Side-chain recognition between a minibinder and a head-tail adaptor

The target is a head-tail adaptor from Bacillota, or possibly one domain of that protein. Its binding site combines a strand surface, rich in arginine and bearing tyrosine, histidine and glutamate, with neighbouring loops and a leucine-rich helix near the amino terminus.

Target sequence: MLAGLLNETVTVERVGRTSDGQGGWLESWQEVGIQRARVRPASAREREAGRVTEALITHVVYLPPGADVRRGDRIRRANGEELTVVAVRRPSAGHHLEVDAEATQHGG

The binder has 69 residues and three helices, the first of which supplies most of the interface.

Starting binder sequence: SEDELENILNRTLLVVENQVGPDADITEDELVAKMVEFFLKEYPDLGYSEEQATELFRRFIKAVKKENQ

The two are predicted to dock like this:
Amino acid sequence: MLAGLLNETVTVERVGRTSDGQGGWLESWQEVGIQRARVRPASAREREAGRVTEALITHVVYLPPGADVRRGDRIRRANGEELTVVAVRRPSAGHHLEVDAEATQHGG
Amino acid sequence: SEDELENILNRTLLVVENQVGPDADITEDELVAKMVEFFLKEYPDLGYSEEQATELFRRFIKAVKKENQ
């Protein structure tokens, strides 16, 4: 209830291939999992660090330790915003995963 | 550092929500108490007293609510 107001449910998606029925492949985002997450904007320091490493970081996402998430995945927020996973960090304590993510621009 | 502390606060919120469940019927004070308990257990070397940690997490929750508006 209160914690639900502070965190959100996100969907983790990953590109998969399926036959198009005509000898080719369709690439599509496929759901890998649904997770409770804490999503926050990246700090100015984090954004600057991302630019130094040629990564654009706009958000940091905190996920449960068992979450199946990989670089290149898409995290879809409850508000519809799509975040591309740039890096997955695994702190030594093992209580959670930290994800550096880039908000993607929605096409018209 | 300040960035490390911010990460610790955010991970504590995630972990505690997982422990209590997102639909738990708890007050803000109870949520703060659970976060403080986890924080003091996991990060004893940071040197926070229970009172100091309670103030820290109260300010954190206030900031998260403002961010989420």

All structures and changes in binding described here are computed, and none is measured. Each variant is compared with the parent, meaning the best design up to that point.

1. The substitution L14F lies in the binder's first helix, where Leu14 packs against target Ala37, Tyr62, Leu63 and Pro64. With L14F, the binder is predicted to grip the target about as well as before. Phenylalanine keeps these partners, reaches target Arg38 and His96, and forms a backbone hydrogen bond to target Asn7. Binder Asn10, Leu13 and Asn68 give up contacts, however, which may offset the gains. The parent is unchanged.

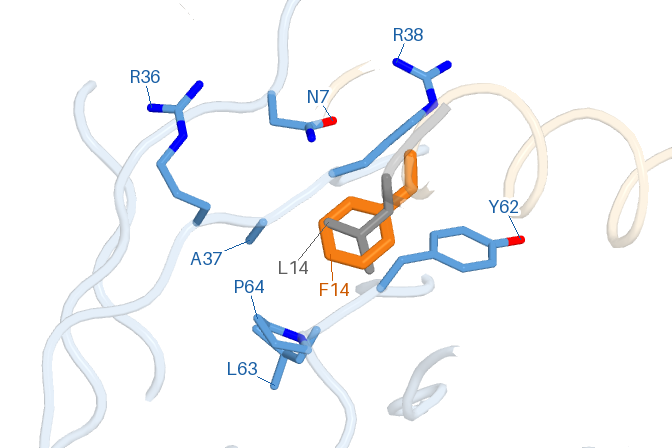
L14F near target Ala37, Tyr62, Leu63 and Pro64, with the old side chain in gray, the new one in orange and target residues in blue. Throughout, dashed lines are the polar contacts of just the one model drawn; the text follows the consensus of the predictions, so the two can differ.

2. N7D changes binder Asn7, a first-helix residue that hydrogen-bonds to target Arg40 and Tyr62. The substitution makes predicted binding essentially no different. Aspartate keeps the bond to Tyr62 and forms a salt bridge with Arg40, but it also lies close to target Glu46 and Glu98. Attraction and repulsion probably cancel in this mixed environment, and asparagine stays.

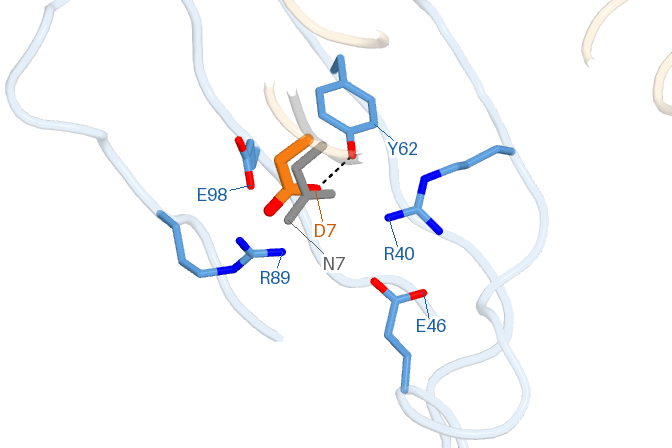
N7D among target Arg40, Glu46, Tyr62, Arg89 and Glu98.

3. V64M falls in the binder's third helix, where Val64 packs against target Leu6 and Arg38. For the V64M variant, the predicted strength of binding shrinks. No reliable bound arrangement emerges, so its contacts cannot be described. The long, flexible methionine may fit poorly in a space that suits a compact, branched side chain. Valine is kept.

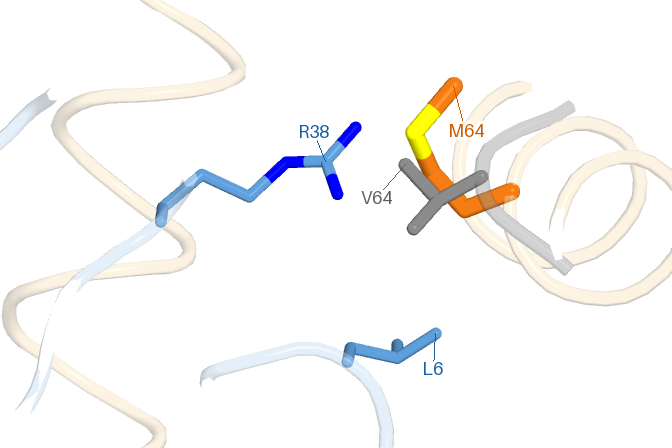
V64M beside target Leu6 and Arg38.

4. E17Q removes the charge from binder Glu17, in the first helix. The glutamate rests on target Ala3 and Asn7, hydrogen-bonds to the latter and forms a salt bridge with target Arg36. Relative to the parent, predicted binding persists almost unchanged. Glutamine loses the salt bridge but retains the bond to target Asn7 and adds bonds to the backbone of both Ala3 and Asn7. These may compensate, since an amide can donate hydrogen bonds where a carboxylate cannot. The substitution is not adopted.

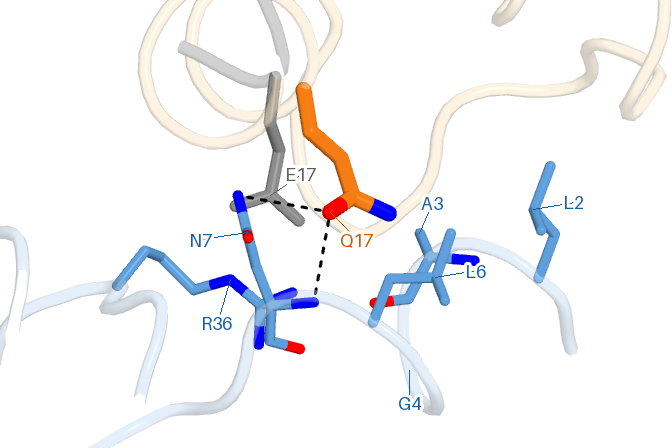
E17Q with target Ala3, Asn7 and Arg36.

5. L14W puts tryptophan in place of binder Leu14, the residue lying against target Ala37, Tyr62, Leu63 and Pro64. With L14W, the binder is expected to grip the target worse, and the complex cannot be modelled with confidence. The fused rings plausibly demand more room than this patch offers, even though it accepts phenylalanine in the same parent. Leucine remains.

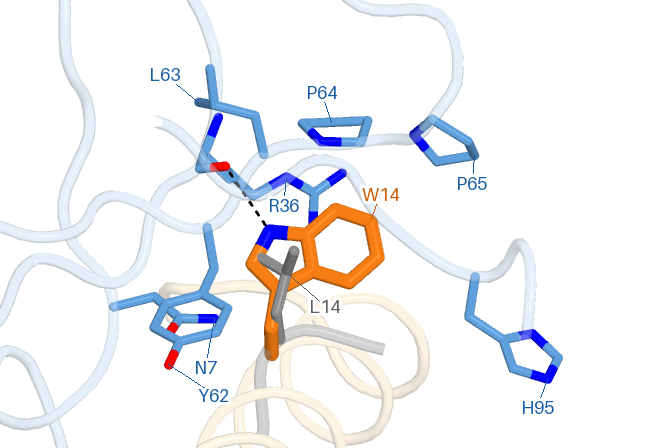
L14W near target Tyr62, Leu63, Pro64 and His95.

6. E2F replaces binder Glu2, which sits at the start of the first helix and has no lasting contact with the target. E2F makes no appreciable difference to computed binding. The phenylalanine also finds no regular partner, and a hydrophobic ring presumably offers little unless it can be buried. The parent stands.

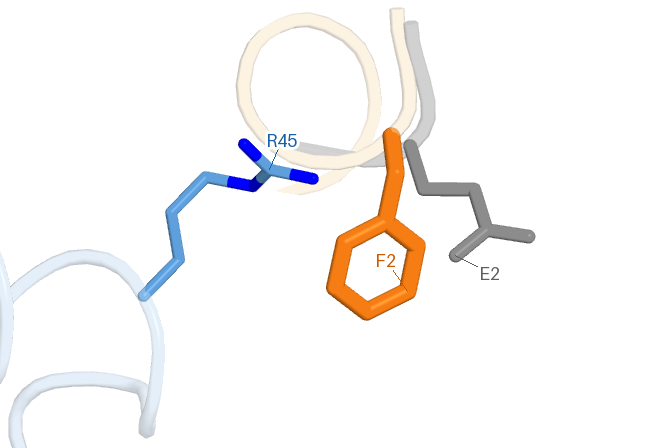
E2F shown with target Arg45.

7. L13P alters a first-helix position where binder Leu13 packs against target Leu6 and Asn7. For the L13P variant, the predicted strength of binding persists at about the parent's level. Proline still touches Leu6, and its backbone hydrogen-bonds to target Asn7. Binder Leu14 and Lys65 gain contacts, while binder Asn10, Glu17 and Asn68 lose some. Proline usually strains a helix, and the contacts do not fully explain why it is tolerated here. It is not carried forward.

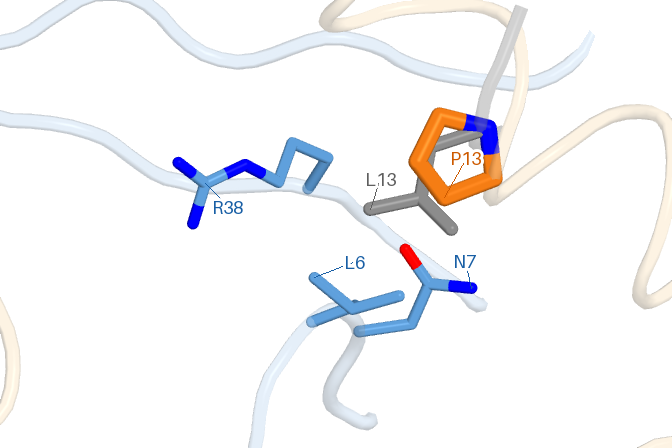
L13P beside target Leu6, Asn7 and Arg38.

8. E17S shortens binder Glu17, the partner of target Ala3, Asn7 and Arg36. Against the parent, modelled binding holds roughly steady. Serine packs against target Leu6 and Asn7 and hydrogen-bonds to the Asn7 backbone. The salt bridge to Arg36 disappears, as does one between binder Arg11 and target Glu98, although Arg11 gains contact with target His95. Together with E17Q, this suggests that position 17 needs no charge when other polar contacts are available. The parent keeps its glutamate.

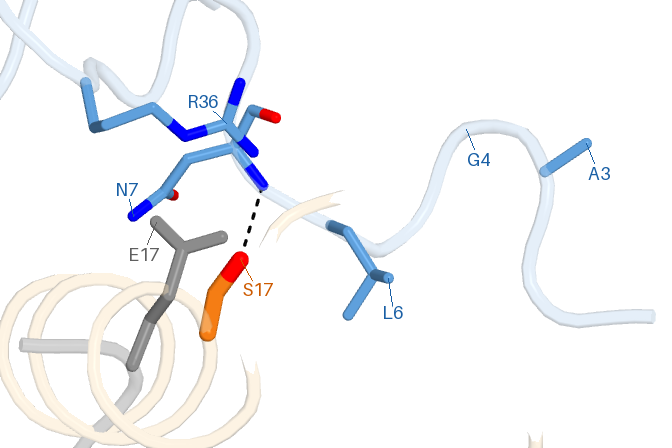
E17S with target Ala3, Leu6, Asn7 and Arg36.

9. N10Y concerns binder Asn10, in the first helix, which hydrogen-bonds to target Arg38 and packs against both Arg38 and Tyr62. With N10Y, the predicted grip on the target is weaker. The model yields no trustworthy placement of the binder. A likely reading is that tyrosine is too bulky to reproduce the close polar fit of the small amide. Asparagine is retained.

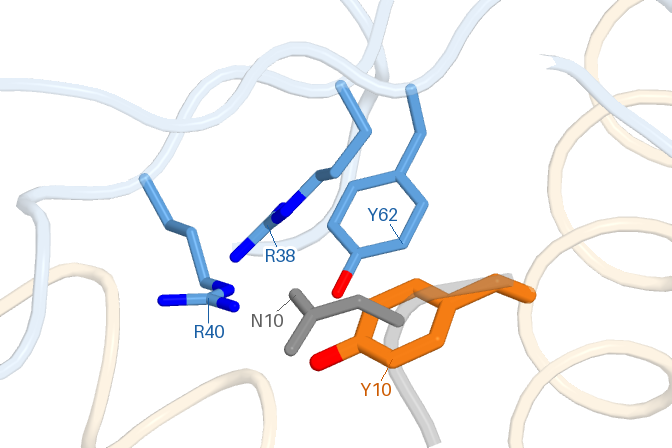
N10Y near target Arg38, Arg40 and Tyr62.

10. N10K exchanges the same binder asparagine, set against target Arg38 and Tyr62, for lysine. N10K makes predicted binding much weaker, and the bound position is again uncertain. Lysine cannot accept a hydrogen bond from Arg38 and would bring positive charge near both that residue and target Arg40. Excess length may hurt both substitutions at this position, with repulsion adding to the cost for lysine. The parent is unchanged.

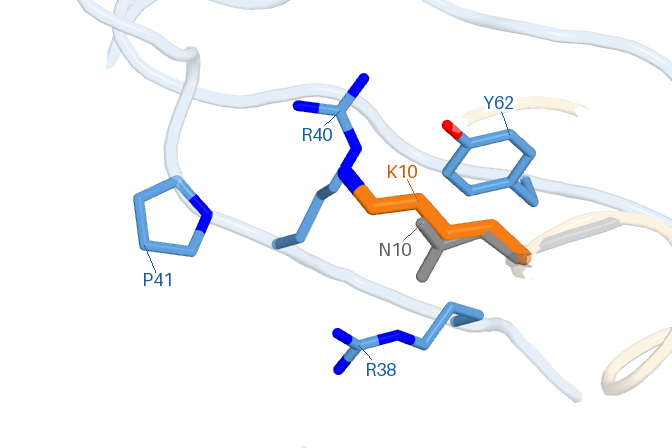
N10K, overlaid on the parent's pose, with target Arg38, Arg40, Pro41 and Tyr62.

11. R11H replaces binder Arg11, a first-helix residue that packs against target His96, hydrogen-bonds to it and forms a salt bridge with target Glu98. For the R11H variant, the predicted strength of binding grows greatly. Histidine preserves both interactions with His96 but gives up the salt bridge. Binder Asn7 now hydrogen-bonds to Glu98 and packs against it and target Tyr62, while binder Asn68 loses its bonds to the backbone of target Leu5 and Leu6. The shorter side chain may serve His96 while leaving room for binder Asn7 to settle against Glu98. This variant becomes the parent.

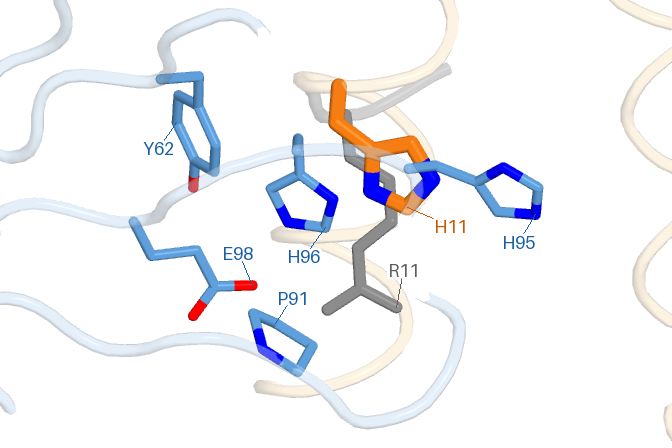
R11H among target Tyr62, His95, His96 and Glu98.

12. L14F is now made in the parent carrying His11, where binder Leu14 packs against target Arg36, Ala37, Tyr62 and Leu63. Relative to this parent, predicted binding deteriorates sharply. Phenylalanine keeps those partners and adds target Asn7, Arg38 and Pro64, but binder Glu17 and Leu31 both lose touch with target Ala3. The ring may disturb the fit established with His11, which would explain why a previously neutral substitution is now costly. Leucine stays.

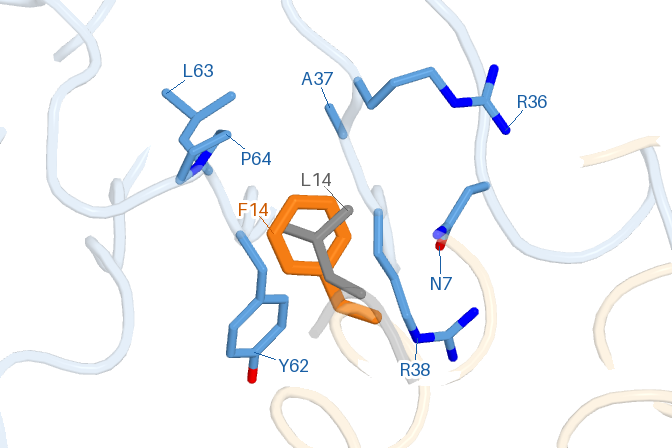
L14F in the His11 parent, with target Asn7, Arg36, Ala37, Tyr62 and Leu63.

13. N18Q lengthens binder Asn18, a first-helix residue without a consistent target contact, by one methylene group. With N18Q, the binder is predicted to grip the target better. Glutamine packs against target Pro64, and no other contacts change. The extra reach apparently extends the interface while keeping the side chain polar. This variant, with His11 and Gln18, becomes the parent.

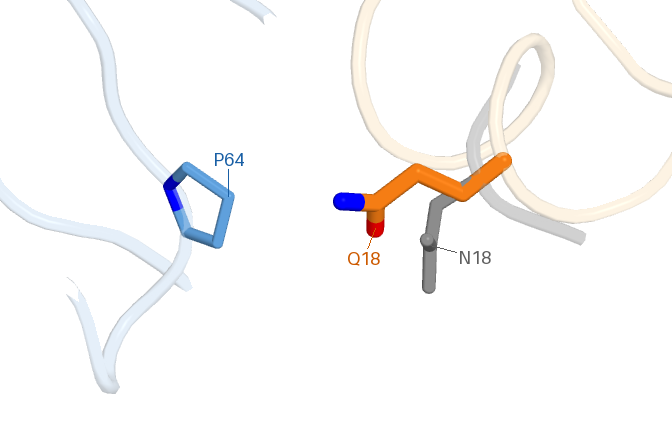
N18Q beside target Pro64.

14. L14F is introduced into this parent, whose Leu14 lies against target Arg36, Ala37, Leu63 and Pro64. The substitution makes computed binding far weaker. The ring leaves Arg36 and picks up target Arg38, Tyr62 and His96. Although binder Asp3 and Asn10 gain contacts, binder Glu6 loses its salt bridge to target Arg40, binder Asn7 its packing against target Glu98, and binder Glu67 its contact with target Pro41. These scattered changes suggest that the larger residue shifts the binder out of its preferred seating. The parent is retained.

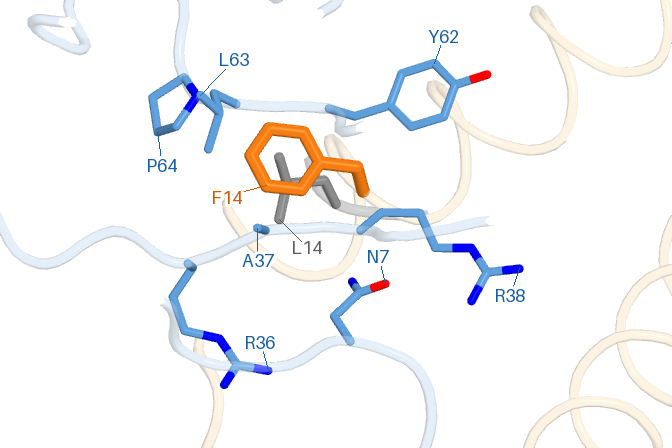
L14F in the His11 and Gln18 parent, with target Arg36, Ala37, Arg38, Tyr62, Leu63 and Pro64.

15. E42L lies in the binder's second helix, where Glu42 packs against target His95 and hydrogen-bonds to it. For the E42L variant, the predicted strength of binding falls steeply. Leucine maintains the packing but has no polar group to pair with the histidine ring. With no other contacts altered, the lost hydrogen bond is the likeliest cause. Glutamate is kept.

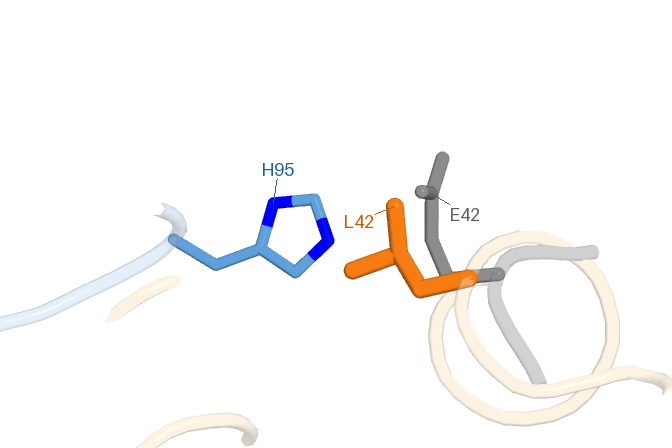
E42L beside target His95.

16. L31F enlarges binder Leu31, a second-helix residue resting on target Leu2 and Ala3. Compared with the parent, predicted binding remains much the same. Phenylalanine touches Ala3 but no longer Leu2, suggesting that this patch accepts either hydrophobic shape without rewarding the extra size. The substitution is not taken up.

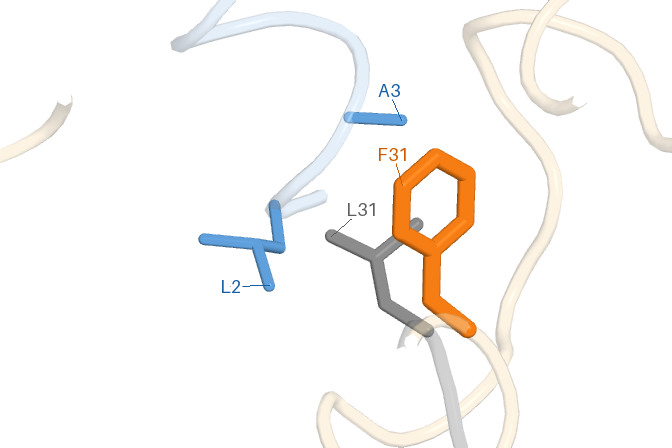
L31F with target Leu2 and Ala3.

The best design overall carries R11H and N18Q. It is predicted to bind far better than the starting design, and its interface is modelled with confidence.

Final binder sequence: SEDELENILNHTLLVVEQQVGPDADITEDELVAKMVEFFLKEYPDLGYSEEQATELFRRFIKAVKKENQ

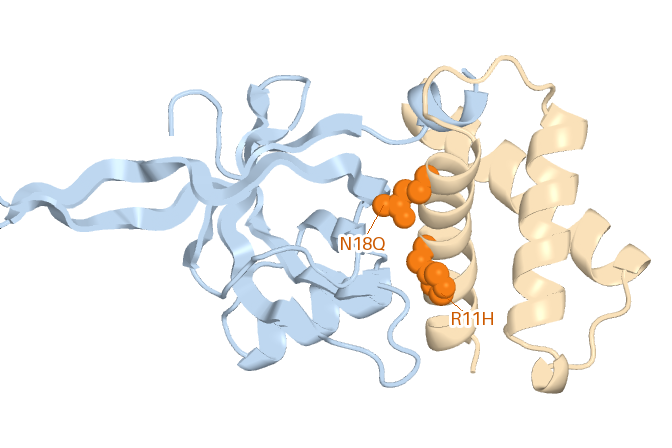
The whole final complex, with the target in pale blue, the binder in pale orange and the side chains that differ from the start as orange spheres.

The predictions favor a first helix with closely fitting side chains of modest size: asparagine at binder position 10 against target Arg38 and Tyr62, histidine at 11 against target His95 and His96, and leucine at 14 against target Arg36, Ala37, Leu63 and Pro64. Glutamine at 18 extends this surface over Pro64. The other helices contribute a hydrogen-bonding glutamate at 42 for target His95 and a compact valine at 64 for target Leu6 and Arg38. Binder Asn7 pairs with target Tyr62 and Glu98, and binder Asp3, Glu6 and Glu67 form salt bridges with target arginines, though the importance of these three is untested.

Binder positions 2, 7, 13, 17 and 31 tolerate the substitutions tried, without predicted gain. The predictions disfavor tyrosine and especially lysine at 10, methionine at 64 and the loss of polarity at 42. They also disfavor aromatic residues at 14, where even phenylalanine is costly in the designs carrying His11. On this target, precise fit and well-paired polar groups are expected to count for more than added bulk.